# Tuning a minibinder against a Bsp6I family endonuclease

The target is a Bsp6I family type II restriction endonuclease from Methanobacteriaceae.

Target sequence: MIRETKELFINGQIYTAPVDILEKSDKENIIKMYNMWEELSENLSNYGCRRINFPEISELIFCAIFDCWRTNNTPISDHSSFDCYNPQNHARIQIKAASSKGELTSFGPKSVWDEIYFMDFYNEGNYDGTFKVYLLPNKDIYEYKMNKNETFEDQQKQGRRPRFSLRKLIKELNIKPIGIYNLNEDL

Starting minibinder: MSEYEKIYAEALKEALKEFLEKIEEVKSNREAKKLIHRLYFREYRKKVKELGLEYEDHEEHNQYFLEKLKDGEKYDPEEVRKLAEEKLKELEKE

Computed backbone of the complex, before any changes:
């Protein structure tokens, strides 16, 4: 993985920032990290212990499949709260991932994106490298009713961290995955 | 029967054929279900891609095995083989 300075085109403006770009050898390392997580979590589960939280590799996986740049930890003033950048369409990309049945996804009050994706690694507890990718509709997230009186957007404006199930949203709207992938076959 | 239902059945059929070839490597009910799941989605993705279709969110391929193979039960390789063979024969009649 190399860190390079690139020009990002965001809302008609150019920003110069360092980004992370995956190399071919990074794919094997990502698969290795997944396998180590899965093995440790499986062994813990066999002893009645809780599984380890899914590691912070979902953004790397996304960038490997869709040829995007990772921008998290990149100091871009007004835009530092997005995860990836797509150099083909100039989209700011937010990535959310889950690996457990009881999924709840949290958002920062200043999160900003052009496209948001949900990566579901749960597969009914069959952690075999298979995951589904969903492109989510922005309007339905911002208007999502967190409770009787507040939407997602209302909570963000209050400086709060909205938290809800993206699987529930996907089911309610009958959203289809844009793809179903396996780390050992598609990375 | 929808085009996707035919694809699901064919993907599971091919997955079970390969599962039975690899069954000696399986050491638990959990491992059996994981292998079947992995092989199923490999075949499913191939067929959907070959036909130029959109992916569907589909988890029903596991339901039969989830109901019959409990993680907490003692592993019985001959029972697992029998269940896979029975399901494969069922799919081959369609």
């Amino acid at each position: 993985m190399i860190r390079e300075t690139k020009e990002l085109f965001i809302n008609g403006q150019i920003y110069t920032a360092p980004v992370d770009i995956l190399e071919k050898s990074d794919k094997e390392n990502i698969i290795k990290m997944y396998n180590m997580w899965e093995e440790l979590s499986e062994n813990l589960s066999n002893y009645g212990c809780r599984r380890i939280n899914f590691p912070e590799i979902s953004e790397l996986i996304f960038c490997a499949i869709f040829d995007c740049w990772r921008t998290n930890n990149t100091p871009i003033s007004d835009h530092s709260s997005f995860d990836c950048y797509n150099p083909q369409n100039h989209a700011r990309i937010q990535i959310k991932a889950a690996s457990s049945k009881g999924e709840l996804t949290s958002f920062g009050p200043k999160s900003v994106w052009d496209e948001i994706y949900f990566m579901d690694f749960y597969n009914e507890g069959n952690y075999d490298g298979t995951f589904k990718v969903y492109l989510l509709p922005n309007k339905d997230i911002y208007e999502y009713k967190m409770n009787k009186n507040e939407t997602f957007e209302d909570q963000q404006k209050q400086g709060r961290r909205p938290r809800f199930s993206l699987r529930k949203l996907i089911k309610e709207l009958n959203i289809k995955p844009i793809g179903i992938y396996n780390l050992n076959e598609d990375l | 029967m929808s085009e996707y239902e035919k694809i699901y059945a064919e993907a599971l059929k091919e997955a079970l054929k390969e599962f039975l070839e690899k069954i000696e490597e399986v050491k638990s009910n959990r491992e059996a279900k994981k292998l079947i799941h992995r092989l199923y989605f490999r075949e499913y993705r191939k067929k959907v891609k070959e036909l130029g279709l959109e992916y569907e969110d589909h988890e029903e391929h596991n339901q039969y095995f989830l109901e019959k193979l409990k993680d907490g039960e003692k592993y019985d390789p001959e029972e697992v083989r029998k269940l896979a063979e029975e399901k494969l024969k069922e799919l081959e009649k369609e």

All structures and outcomes described here are computed predictions, not measurements.

## The binder's second helix

The first trial pairs R42I with R45H, and predicted binding is far weaker. In the starting design, binder Arg42 rests against target Glu185, while binder Arg45 lies on target Ile180 and forms salt bridges with Glu185 and Asp186. Isoleucine is uncharged, and histidine is short and mostly neutral, so this acidic patch probably loses its partners. The starting sequence remains the working design.

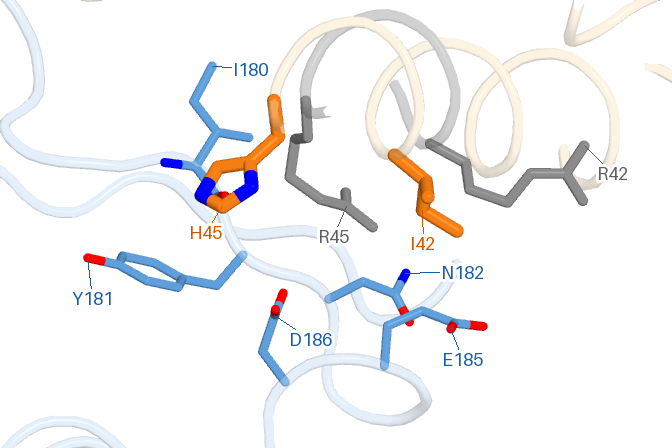
R42I and R45H near target Ile180, Glu185 and Asp186, with old side chains in gray, new ones in orange and target residues in blue. These views use one predicted model apiece and draw its polar contacts as dashes; some don't hold up in repeat predictions, and the text doesn't count them.

Next, R38K with R45A is predicted to weaken binding sharply. Binder Arg38 has a backbone hydrogen bond with target Asp128, and lysine at least preserves its charge. Alanine at 45 gives up both charge and reach, making it the likelier cause, although the pairing leaves that open. Neither swap is kept.

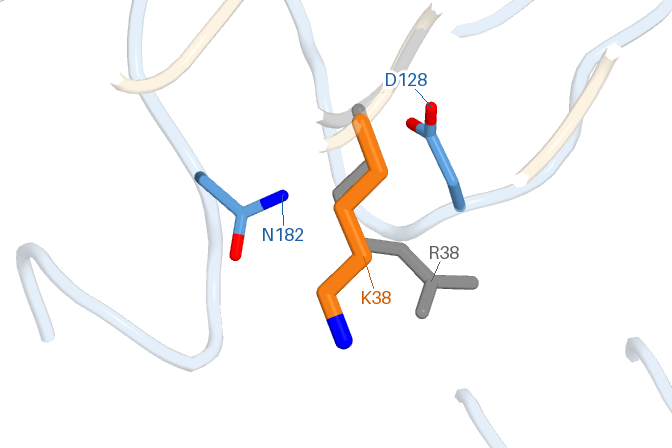
R38K laid onto the earlier design's pose, near target Asp128 and Asn182.

K34L and H37A together are predicted to be very harmful. Binder Lys34 forms a salt bridge with target Glu38 and touches Asn126. Binder His37 nestles among target Asn123, Asn126, Asp128 and Thr130, hydrogen bonding to Asp128. Leucine and alanine side chains offer neither charge nor hydrogen bonds, which plausibly suits this polar surface poorly. The working design stands.

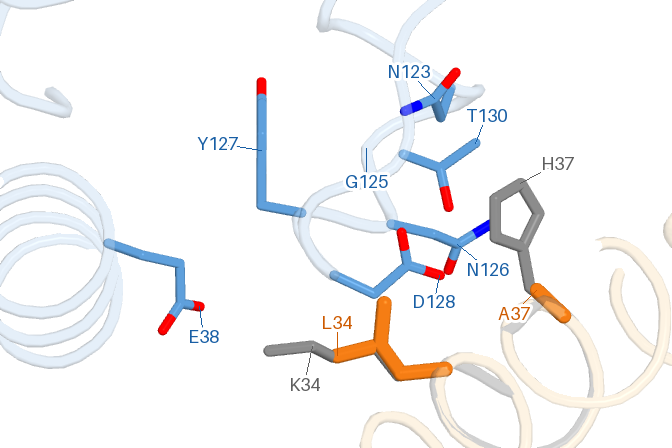
K34L and H37A laid onto the earlier design's pose, with target Glu38, Asn123, Asn126, Asp128 and Thr130.

## The binder's loop and the helix beside it

With H58N and N62I, predicted binding is weaker, and both swaps are dropped. These loop positions lie at the fringe of the interface: binder His58 only grazes target Lys132, and binder Asn62 just reaches target Glu124 and Asn126. Such faint contacts do not explain the loss, and the variant cannot be placed on the target reliably enough to inspect new ones.

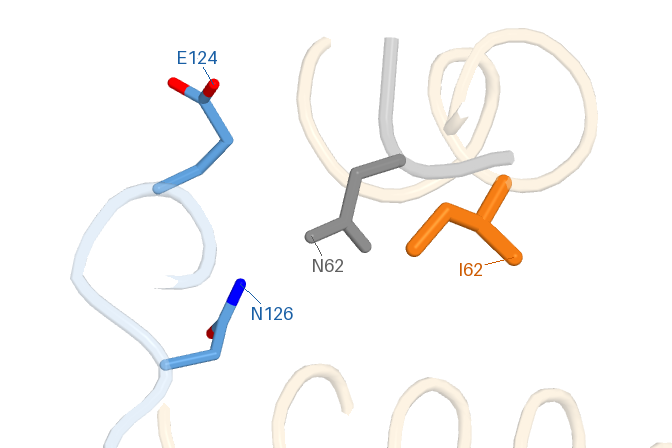
N62I beside target Glu124 and Asn126.

The next trial combines R30A, R45N and E59S, which are predicted to weaken binding greatly. Binder Arg30 pairs with target Glu42, and binder Glu59 with target Lys132, though each also sits near a like charge, target Arg51 and Glu124 respectively. Short neutral replacements would remove attraction and repulsion alike, and asparagine cannot reproduce the salt bridges of binder Arg45. The losses seem to outweigh any relief, and nothing is carried forward.

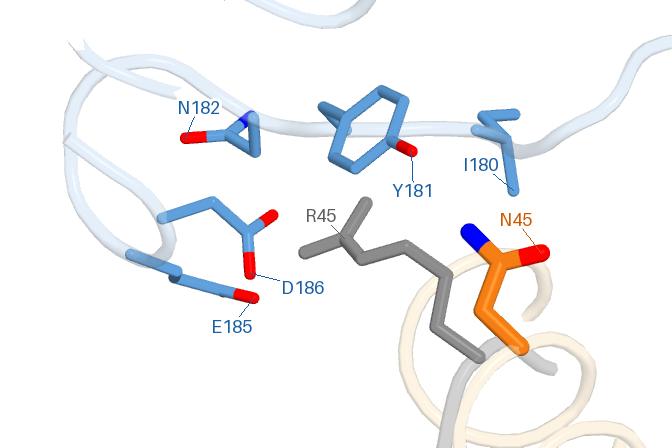
R45N near target Ile180, Glu185 and Asp186.

Predicted binding also falls steeply with K34Y and D57Y. Binder Asp57 reaches from the loop to a target strand, making a salt bridge with Lys132 and a hydrogen bond with Tyr134. Tyrosine there is neutral and much bulkier, while tyrosine at 34 forfeits the charge pairing with target Glu38. Lost charge, crowding or both may be responsible, and the pair is set aside.

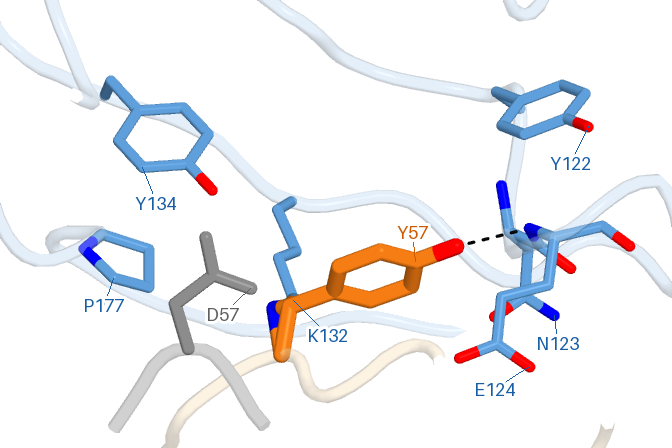
D57Y among target residues including Lys132, Tyr134 and Pro177.

Y55M with L66H is predicted to do substantial harm, leaving the working design unchanged. Binder Tyr55 lies across target Pro177, Ile178, Gly179 and Ile180, a largely nonpolar stretch suited to a broad, flat ring. Flexible methionine may cover it less well. Binder Leu66 only skims target Glu124, but an effect from histidine there cannot be excluded.

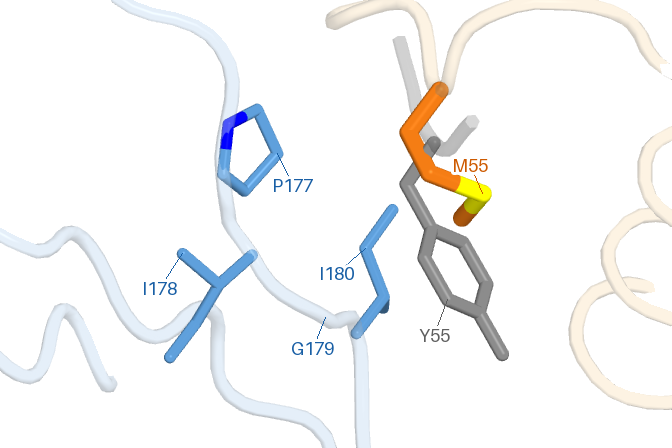
Y55M against target Pro177, Ile178, Gly179 and Ile180.

## Around the target's helical glutamates

R30Y, R42K and N62A together are predicted to strengthen binding. Binder Tyr30 still leans on target Glu42, and trades arginine's salt bridge for a hydrogen bond to target Glu38. Being neutral, it may also relieve repulsion from target Arg51. Binder Lys42 has less contact with target Glu185 than arginine had, and binder Ala62 makes no lasting contact, while binder Lys34 gains packing against target Tyr127. Tyr30 offers the clearest rationale, but no swap is tested alone. All three enter the working design.

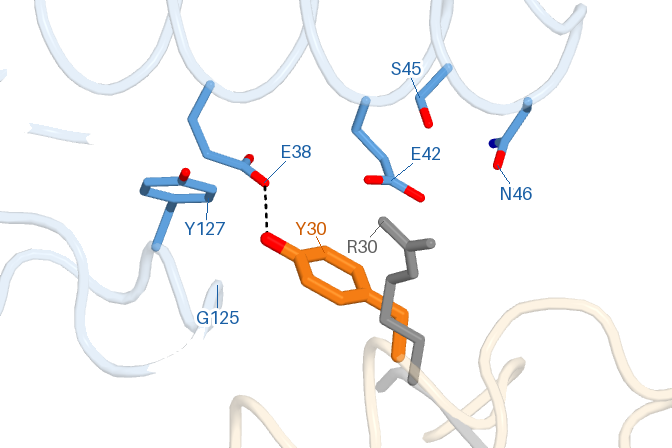
R30Y near target Glu38, Glu42 and Tyr127.

On this new background, Y30F, H37R and L66R make predicted binding much weaker. Phenylalanine lacks the hydroxyl that binder Tyr30 can offer target Glu38. Arginine at 37 might seem a good match for target Asp128, yet it may be too long for the niche histidine occupies. Binder Leu66, which now rests on target Glu124, also becomes positive. Adding opposite charges is evidently not enough in this combination, which is discarded.

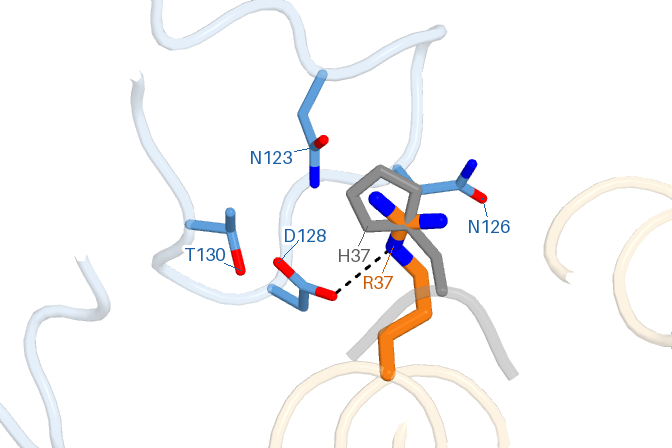
H37R beside target Asn123, Asn126, Asp128 and Thr130.

## The helix behind the binding face

The trial of Y8M with E24D is predicted to be strongly harmful, and neither swap is retained. Both positions belong to the binder's first helix, and neither original residue keeps contact with the target, so the contacts give no explanation. One possibility is a less stable binder fold, since an aromatic ring is lost and aspartate favors helices less than glutamate does.

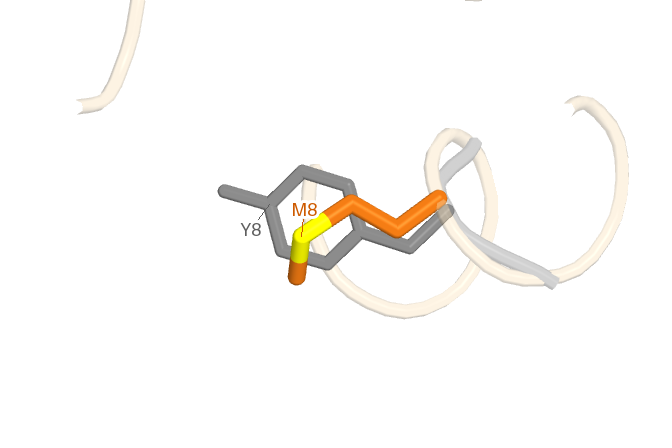
Y8M, with no target residue close enough to be drawn.

## The target's strands and their flanking charges

K33Y, K42Y and R45L are predicted to weaken binding severely. Binder Lys33 and Lys42 only brush target Asn126 and Glu185, respectively. Binder Arg45 does much more in the working design: it packs against target Ile180 and Tyr181, hydrogen bonds to the Ile180 backbone, and pairs with Glu185 and Asp186. Leucine could imitate only the packing, a likely source of the loss, though the bulky tyrosines may contribute. The swaps are left behind.

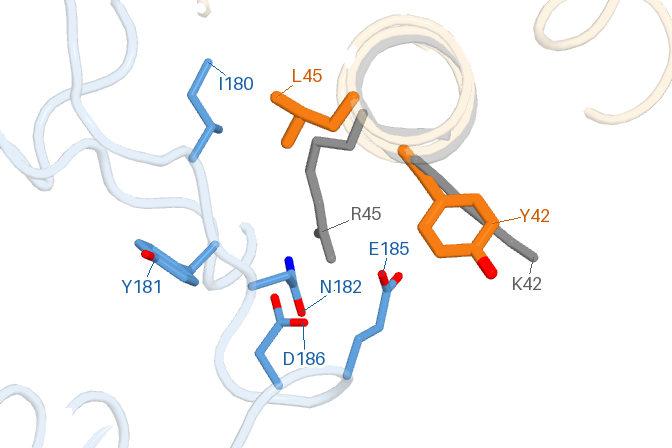
R45L and K42Y laid onto the earlier design's pose, near target Ile180, Tyr181, Glu185 and Asp186.

Predicted binding is again far weaker with F41E, R45F and Y55A. All three original binder residues converge on target Ile180, and Phe41 also touches target Lys132. Glutamate would put a charge against nonpolar surface, phenylalanine cannot form salt bridges, and alanine removes the ring covering target Pro177 through Ile180. Together they probably dismantle this patch, and the working design stays as it is.

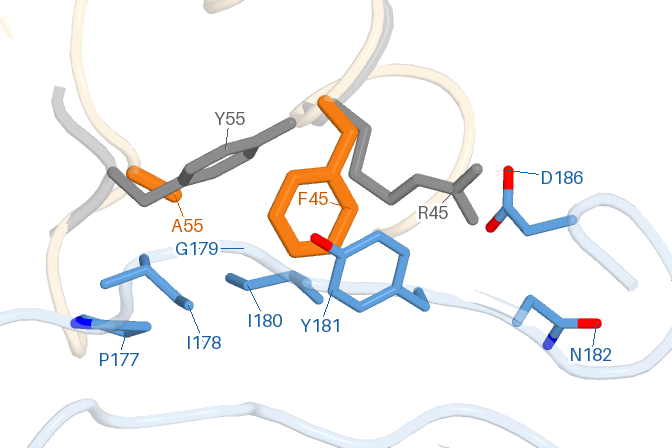
R45F and Y55A laid onto the earlier design's pose, with target Pro177 through Asn182 and Asp186.

Combining F41H with D57F is predicted to be very harmful. Histidine keeps a ring at binder position 41, but a smaller, more polar one for target Ile180 to meet. Phenylalanine at 57 can make neither the salt bridge to target Lys132 nor the hydrogen bond to target Tyr134. Each site plausibly receives the chemistry better suited to the other, and neither swap survives.

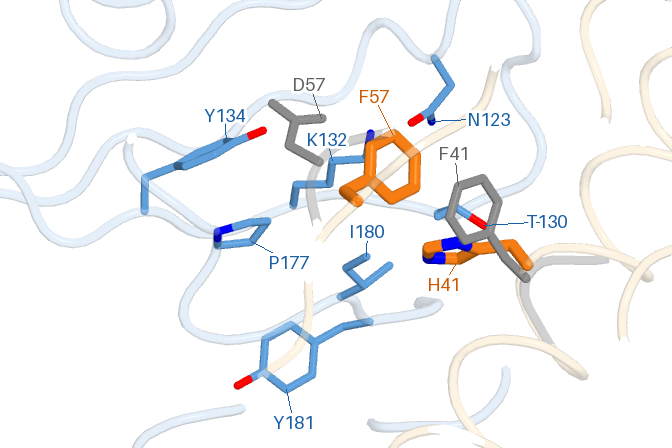
D57F and F41H laid onto the earlier design's pose, near target Thr130, Lys132, Tyr134 and Ile180.

R45L returns alongside E56Q, and predicted binding drops greatly. Binder Glu56 forms a salt bridge with target Lys176, and glutamine keeps its shape without its charge. Leucine at 45 has now accompanied a large loss with different partners, which adds to the case for arginine without clearing E56Q. Both swaps are rejected.

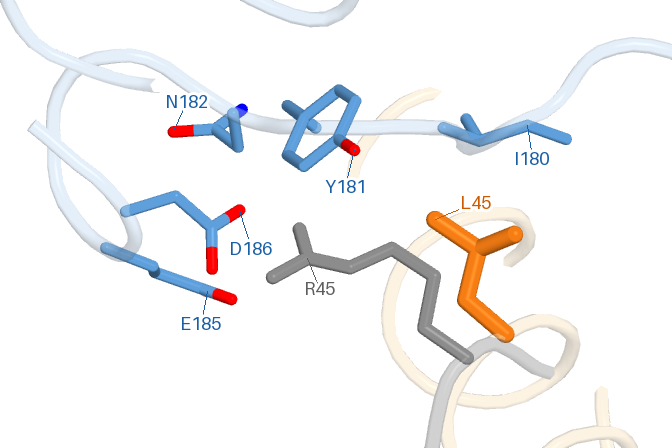
R45L near target Ile180, Tyr181, Glu185 and Asp186.

## The loop at the rim of the interface

H58A with E67D is predicted to strengthen binding greatly. Neither binder position holds a steady contact with the target, before or after. The new contacts come from nearby residues: binder Asp57 gains a backbone hydrogen bond with target Lys132, and binder Gln63 now hydrogen bonds to the backbone of target Asn123 and packs against Glu124. The swaps may let the loop settle more snugly, though their separate roles are unknown. Both join the working design.

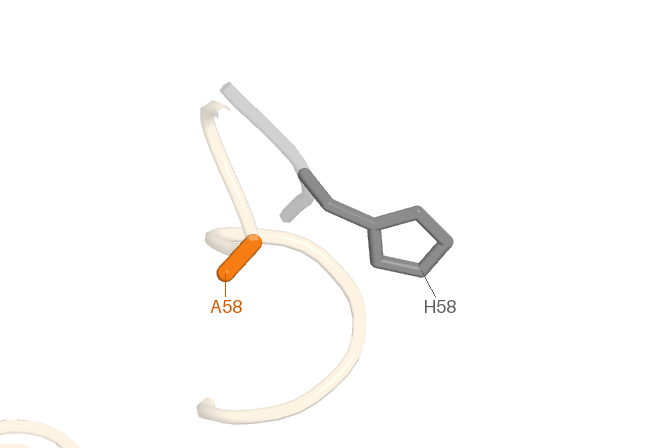
H58A, with no target residue near enough to be shown.

## The whole interface

The best design overall carries R30Y, R42K, H58A, N62A and E67D, and its predicted binding is far stronger than that of the start.

Final minibinder: MSEYEKIYAEALKEALKEFLEKIEEVKSNYEAKKLIHRLYFKEYRKKVKELGLEYEDAEEHAQYFLDKLKDGEKYDPEEVRKLAEEKLKELEKE

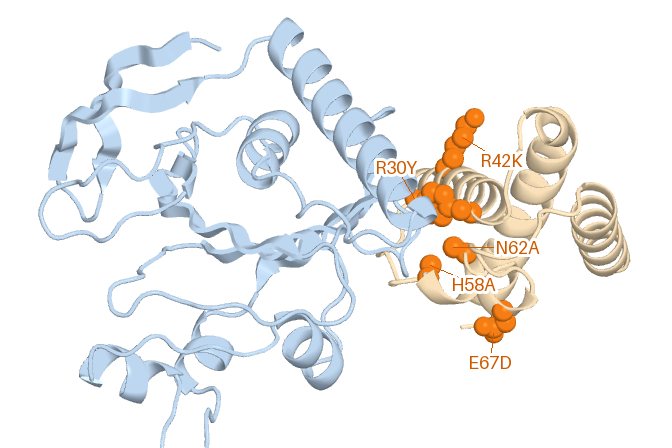
The final complex, with the target in pale blue, the binder in pale orange and side chains that differ from the start as orange spheres.

The predictions favor an aromatic patch surrounded by matched charges. Binder Phe41, Tyr44 and Tyr55 gather around target Ile180, and the long, positive Arg45 links that patch to target Glu185 and Asp186. The binder's loop supplies acids: Glu56 for target Lys176, and Asp57 and Glu59 for target Lys132.

Along the target loop from Asn123 to Asp128, the favored binder residues are polar ones able to hydrogen bond, namely His37, Arg38 and Gln63. By target Glu38 and Glu42, the predictions favor a positive Lys34 and a neutral, hydroxyl-bearing Tyr30 on the binder. Small side chains are accommodated at binder positions 58 and 62, where direct contact appears dispensable.

Because every trial changes several residues, these preferences remain inferences. The predictions argue against replacing binder Arg45 or His37, neutralizing Lys34 or the acids at 56, 57 and 59, and trading the rings at 41 and 55 for smaller or more polar groups. They also caution against assuming that a position away from the target is free to change.